Engineer: The target is an OB-fold nucleic acid binding domain-containing protein from a Dehalococcoidia bacterium.

Target sequence: MNSKLAQFFLVFFLGLSTGADAHHSFSANYQLDQLVEMEGRVSSFVWRNPHCFLYMEVMTDDGEQVTWMLELLNTILATNVGWTANTFSVGDVLEFSGNPARTGAKRLRTTRIYRLADGFSYDITNRGLGGPNQTIGTQGL

Starting nanobody, numbered sequentially along the chain: QVQLVESGGALVQPGGSLRLSCAASGFTVSSYFMRWYRQAPGKEREWVAGMGSSGGDTSYEDSVKGRFTISRDDARNTVYLQMNSLKPEDTAVYYCNVYKRGEYWGQGTQVTVSS

Backbone model:
């Protein structure tokens, strides 16, 4: 009886380390040591769990238009930084960065967004700074 | 090796004009979004104007719209902020900014509009 409870608790504890497993699975999906930087126009903004997505139209150097899928926060976290389903609109011009997918798919784990029209900025390292026309702090000057 | 150097800040009367310059090195200004920010004493730095990389796309904070114009000279690798109809509220240190694998700022140039 006690050994079964200990084994069940140990298995549950290994299951609770899914944060580490999710980190490895996340690392397995994205090249976390790579950062790409692009600009484009919003073609759609999907407000859903488990992740919000931005679909961006990007013009390549060859003059082709390609669609990039930007993986964003879930709706709970996005709401906490002041986002709504209307935070991004079709046609918004964004500068953005993120970690590219290992598969070569046109998909990013998004790390930064800047919107030209109003100076909106978001940086994953400063999660409390989301929202339109956020001022970056006084650091680094 | 990204460097930004602002210049052109001065003391001016209300209603006056100034042109700020941001000389860039280590990258080509036409390939990046270029931005102007300002910071008044005791206040947070605030966005003022932006210019997209493809040229022609520009944007302004509401209080400066119609008075300020961002532009660039690709041959000189320099970004400008033309400021007209200056008000005491425009008094601040003005910074240019680029993102290229991180945020880069110049040291700023002081604009003072005395009432």

Analyst: All structures and binding outcomes here are computed predictions, and none has been measured.

Engineer: The first trial changes the binder's S to R at position 53 in CDR2 and Y to E at position 99 in CDR3. What happens?

Analyst: Predicted binding is greatly reduced, so the starting design remains the parent sequence. There, binder S53 hydrogen-bonds to target E39, and binder Y99 rests against target E37 and R112. The variant has no reliable placement. Arginine may be too long for the serine's site, and glutamate would put a negative charge near target E37, but the two effects cannot be separated.

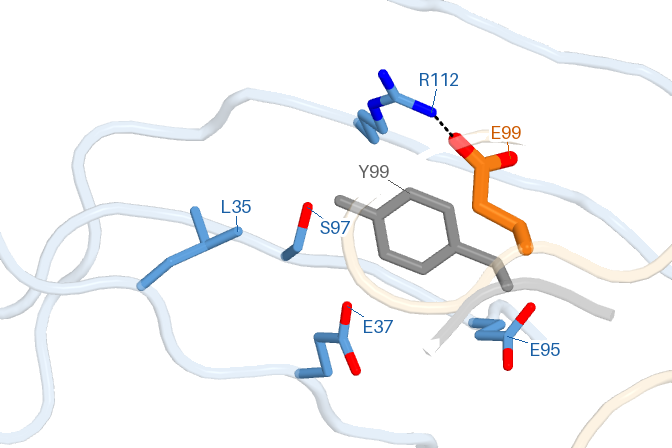
Y to E at binder position 99 near target E37, E95 and R112, with the old side chain gray, the new one orange and target residues blue. Each close-up shows one of several predicted models, with close polar atoms joined by dashes; the discussion ignores those that don't recur across predictions.

Engineer: What about R to G at position 101 with E to D at position 103, both in CDR3?

Analyst: The calculation favors this pair, and both edits enter the parent sequence. Binder position 101 hydrogen-bonds to target E37 through its backbone, which glycine preserves. Binder E103 forms a salt bridge with target R112, whereas the shorter D103 lacks it in this model and lies near the like-charged target D123. The binder also shifts: its Y99 gains a hydrogen bond to target S97, and its S59 stops packing against target L116. The repositioning may explain the gain, though neither edit can be credited alone.

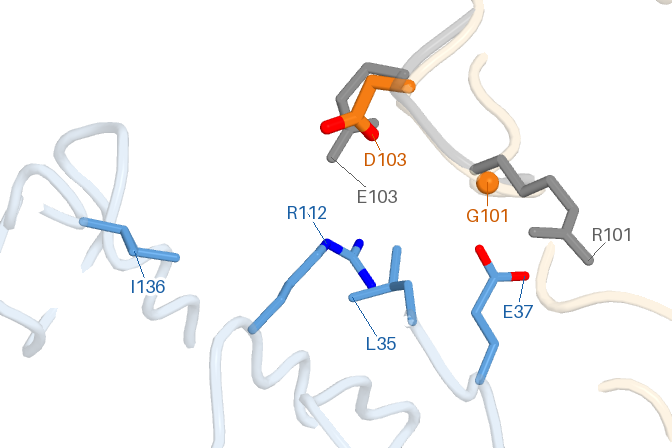
R to G at binder position 101 and E to D at position 103, with target L35, E37, R112 and I136.

Engineer: And F to G at position 33 in CDR1, with G to T at position 50 in CDR2?

Analyst: That is a far poorer predicted binder, and neither edit is kept. Binder F33 lies across target E39, V93, L94, E95, Y114 and L116, while binder G50 only grazes target Y114 and L116. The variant cannot be placed with confidence. Losing the ring probably uncovers a largely hydrophobic patch, and threonine could crowd its edge.

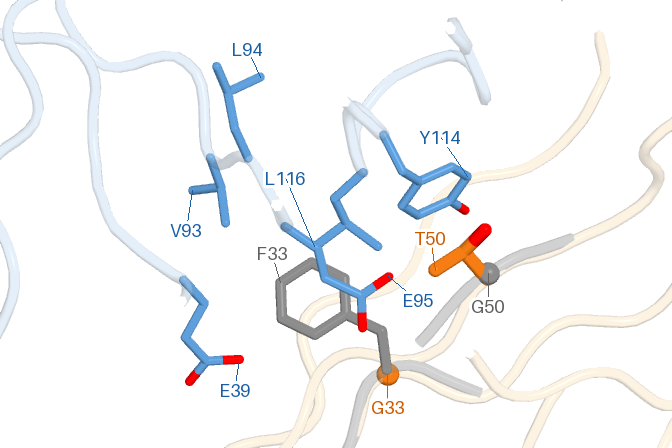
F to G at binder position 33 and G to T at position 50, laid onto the parent's pose near target V93, L94, Y114 and L116.

Engineer: How does R to H at position 35 in CDR1 fare alongside G to D at position 101?

Analyst: Predicted affinity is much lower, so the parent sequence stays. Binder R35 forms a salt bridge with target E95 and leans on target Y114, despite the nearby positive charge of target R112. No dependable pose emerges for the variant. Histidine, shorter and mostly neutral, would probably lose that bridge, while aspartate could repel target E37, the partner of the binder's G101 backbone.

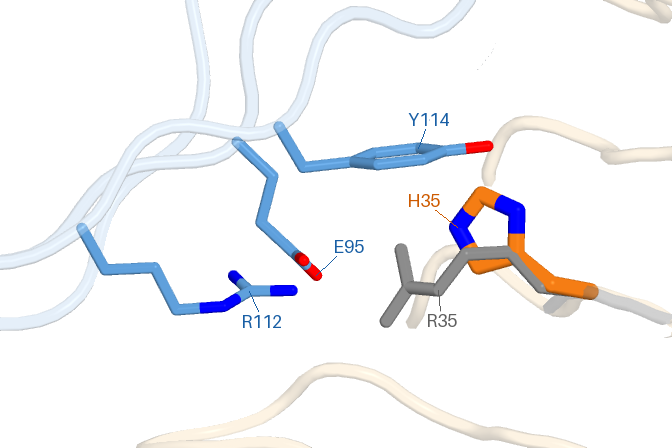
R to H at binder position 35, overlaid on the parent's pose with target E95, R112 and Y114.

Engineer: What does Y to R at position 32 in CDR1 do?

Analyst: The modelled interaction gets stronger, and R32 joins the parent sequence. The tyrosine has no consistent target contact, but arginine makes a salt bridge with target E37. The backbone of binder F33 also gains a hydrogen bond to target E95. A long, positive side chain seems well suited to this acidic part of the target.

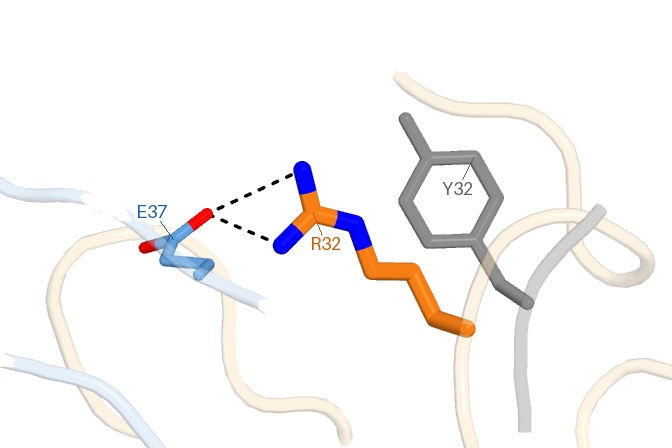
Y to R at binder position 32, with target E37.

Engineer: Suppose we take R to Y at position 32 and F to I at position 33?

Analyst: The calculation strongly disfavors that, and both are dropped. The edits remove the arginine that pairs with target E37 and the ring that covers the patch around target V93 and Y114, and the pose becomes uncertain. Earlier parents are placed well with Y32, which points to isoleucine as the larger problem. Its branched shape probably cannot replace a broad, flat ring.

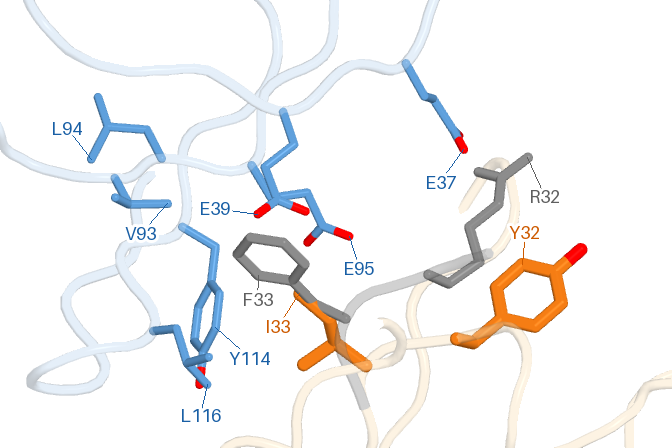
R to Y at binder position 32 and F to I at position 33, near target E37, V93, E95 and Y114.

Engineer: Next is R to S at position 35, with S to F at position 59 in CDR2.

Analyst: Predicted binding falls sharply, leaving the parent sequence as it is. Binder R35 pairs with target E95, and binder S59 hydrogen-bonds to the backbone of target L116 while touching target A117. The variant's contacts cannot be read reliably. Serine cannot form the salt bridge, and phenylalanine's side chain cannot form the hydrogen bond, so either edit could be responsible.

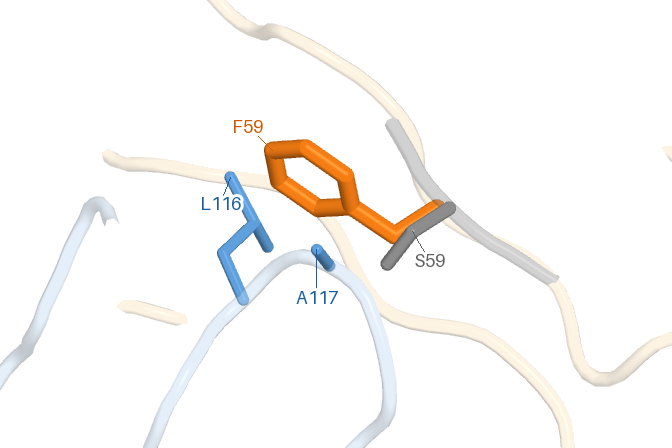
S to F at binder position 59, superimposed on the parent's pose beside target L116 and A117.

Engineer: What about S to N at position 59 alone?

Analyst: It is a much poorer predicted binder, so serine stays. Asparagine sits against target L116 and A117, but the hydrogen bond to the L116 backbone is gone. Although asparagine is polar, its amide apparently does not fit where the small hydroxyl does.

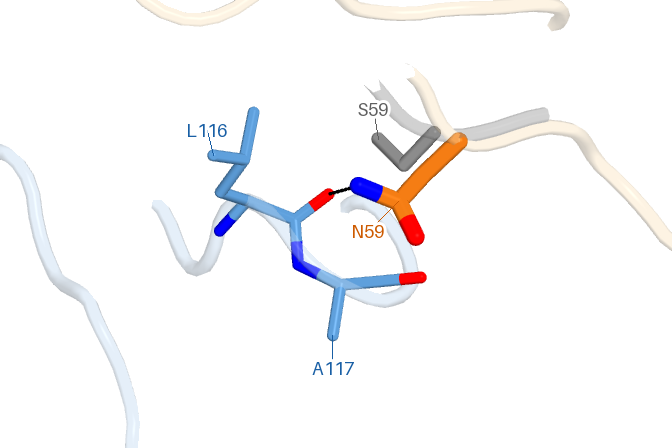
S to N at binder position 59, with target L116 and A117.

Engineer: And Y to F at position 99?

Analyst: Predicted binding is essentially unchanged, and the parent sequence keeps tyrosine. The pose moves and the hydrogen bond to target S97 disappears, yet phenylalanine still contacts target E37, S97 and R112. This suggests that the ring matters more than its hydroxyl.

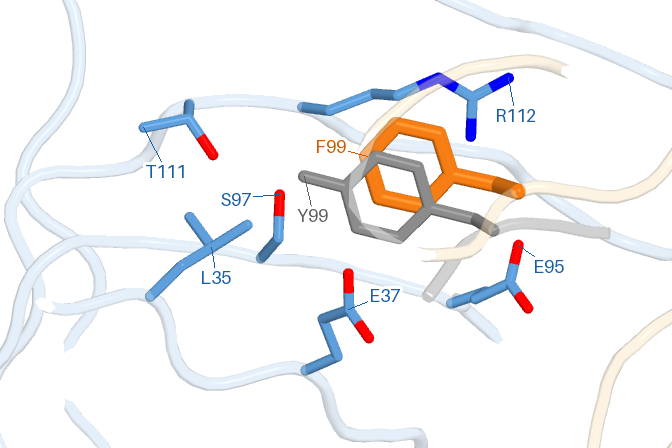
Y to F at binder position 99, near target E37, S97 and R112.

Engineer: How about R to Y at position 32 with Y to T at position 99?

Analyst: The modelled interaction gets far weaker, and neither edit carries forward. The binder gives up its charged partner for target E37 and its ring against target S97 and R112, and no trustworthy pose remains. Since Y32 is tolerated in earlier parents, threonine is the likelier main cause, perhaps because it is too small to fill the ring's place.

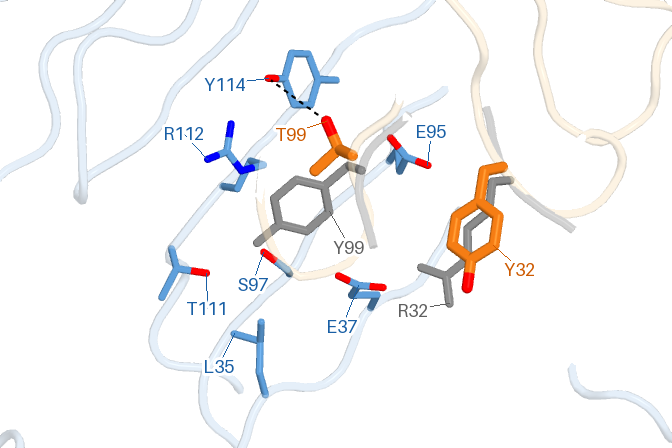
R to Y at binder position 32 and Y to T at position 99, near target E37, S97 and R112.

Engineer: What comes of S to Q at position 59?

Analyst: Predicted affinity is far lower, and serine is retained. The binder shifts, and glutamine touches target L116 and A117 without serine's hydrogen bond to the backbone. Both amides lose this bond, which supports the idea that it needs a short side chain.

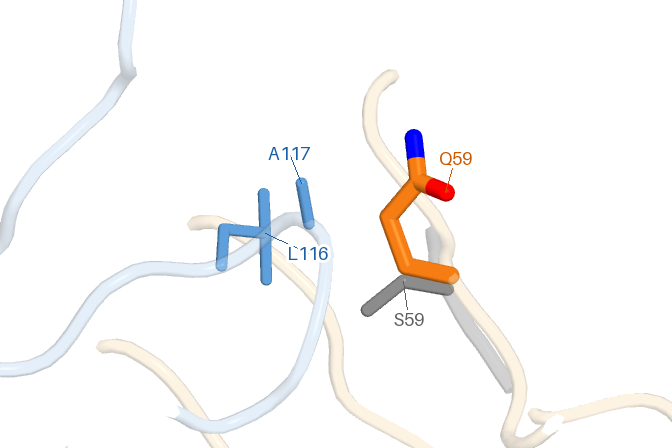
S to Q at binder position 59, with target L116 and A117.

Engineer: And D to E at position 103, which restores the starting residue?

Analyst: Predicted affinity is about the same, so D103 stays. In the current parent's model, aspartate does form a salt bridge with target R112, while lying near target D123 and touching target L129. Glutamate keeps only the bridge. Either acid seems to serve, hinting that the earlier paired gain may owe more to the binder's G101.

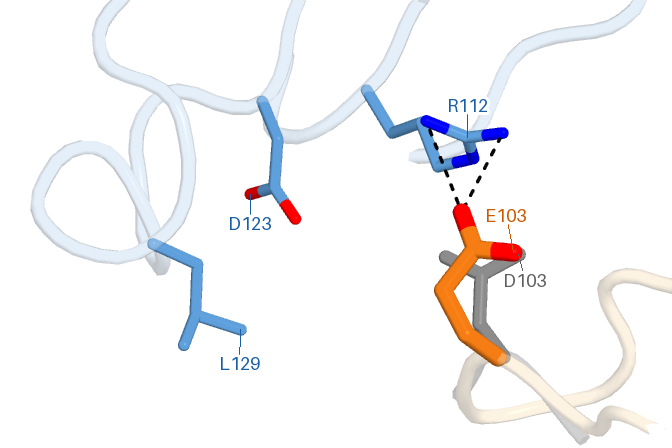
D to E at binder position 103, with target R112, D123 and L129.

Engineer: What happens with S to G at position 31 in CDR1?

Analyst: Predicted binding is improved, and G31 becomes part of the parent sequence. Neither residue makes a lasting target contact. The pose adjusts, bringing the binder's framework W105 against target G137, while binder F33 loses its backbone hydrogen bond to target E95. Glycine may let the loop settle differently, but the contacts do not clearly explain the gain.

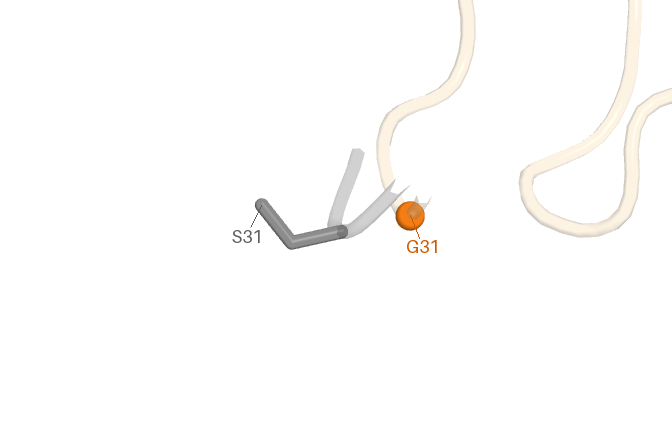
S to G at binder position 31, with no target residue close enough to draw.

Engineer: How does N to F at position 97 in CDR3 do?

Analyst: It is disfavored by the calculation and is not kept. Asparagine only brushes target I136, whereas phenylalanine packs against it. Elsewhere, binder F33 loses contact with target L116, although binder R35 and D103 move clear of like charges on target R112 and D123. The added bulk may disturb the wider fit more than it helps locally.

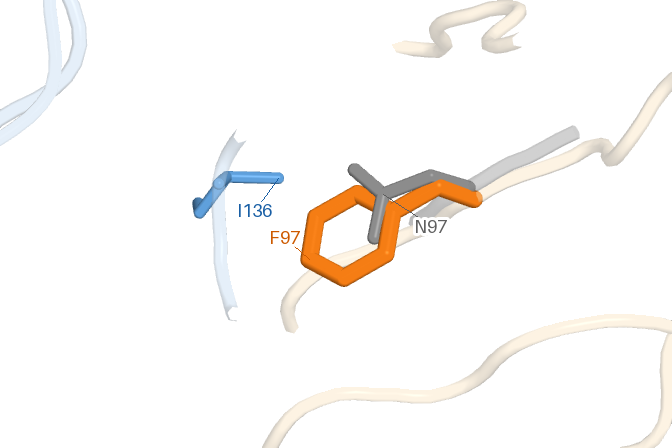
N to F at binder position 97, with target I136.

Engineer: And D to Y at position 103?

Analyst: The modelled interaction is about as strong as before, so aspartate remains. Tyrosine trades the salt bridge with target R112 for packing against it, still touches target I136, and removes the like charge near target D123. Meanwhile, binder Y99 loses its hydrogen bond and packing with target S97. These gains and losses may cancel.

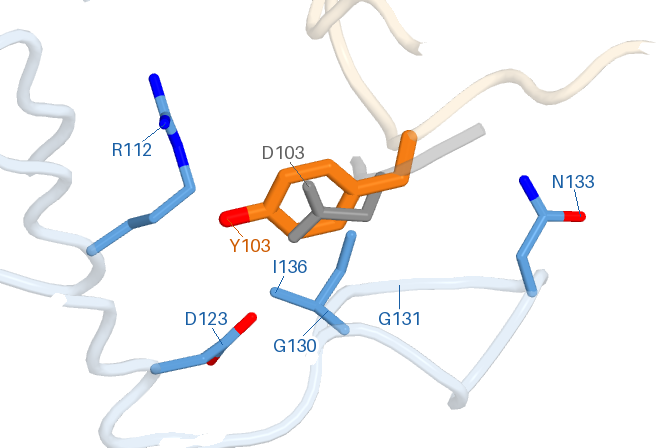
D to Y at binder position 103, near target R112, D123 and I136.

Engineer: Which design is best overall?

Analyst: The one carrying S to G at position 31, Y to R at position 32, R to G at position 101 and E to D at position 103. It is a far better predicted binder than the start, with a confidently modelled interface.

Its sequence is: QVQLVESGGALVQPGGSLRLSCAASGFTVSGRFMRWYRQAPGKEREWVAGMGSSGGDTSYEDSVKGRFTISRDDARNTVYLQMNSLKPEDTAVYYCNVYKGGDYWGQGTQVTVSS

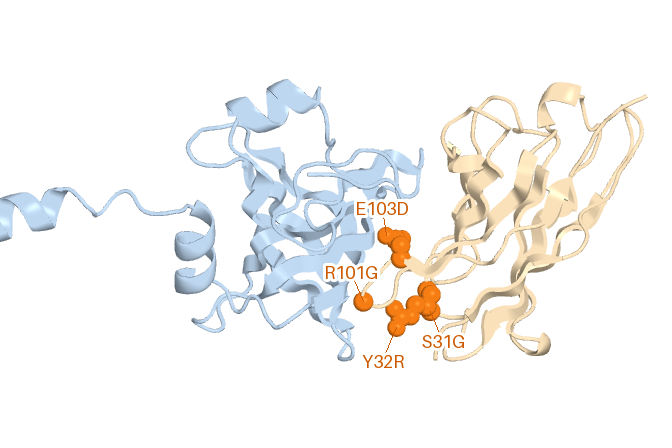
The whole final complex, with the target pale blue, the binder pale orange and side chains that differ from the start as orange spheres.

Engineer: So what does this target want from a binder?

Analyst: The predictions favor aromatic rings on the target's strands: binder F33 over target V93, L94, Y114 and L116, and tyrosine or phenylalanine at binder position 99 against target E37, S97 and R112. They favor arginine at binder position 32 for target E37, and probably at position 35 for target E95, though that one changes only in paired edits. At binder position 59 they prefer serine, whose small hydroxyl meets the backbone of target L116.

Glycine suits binder positions 31 and 101, and position 103 accepts aspartate, glutamate or tyrosine. Binder W47, S53, D57 and W105 also make contacts, but no trial isolates their roles. The calculations argue against replacing the binder's rings at 33 and 99 with smaller side chains, enlarging its serine at 59, or adding a bulky ring at 97.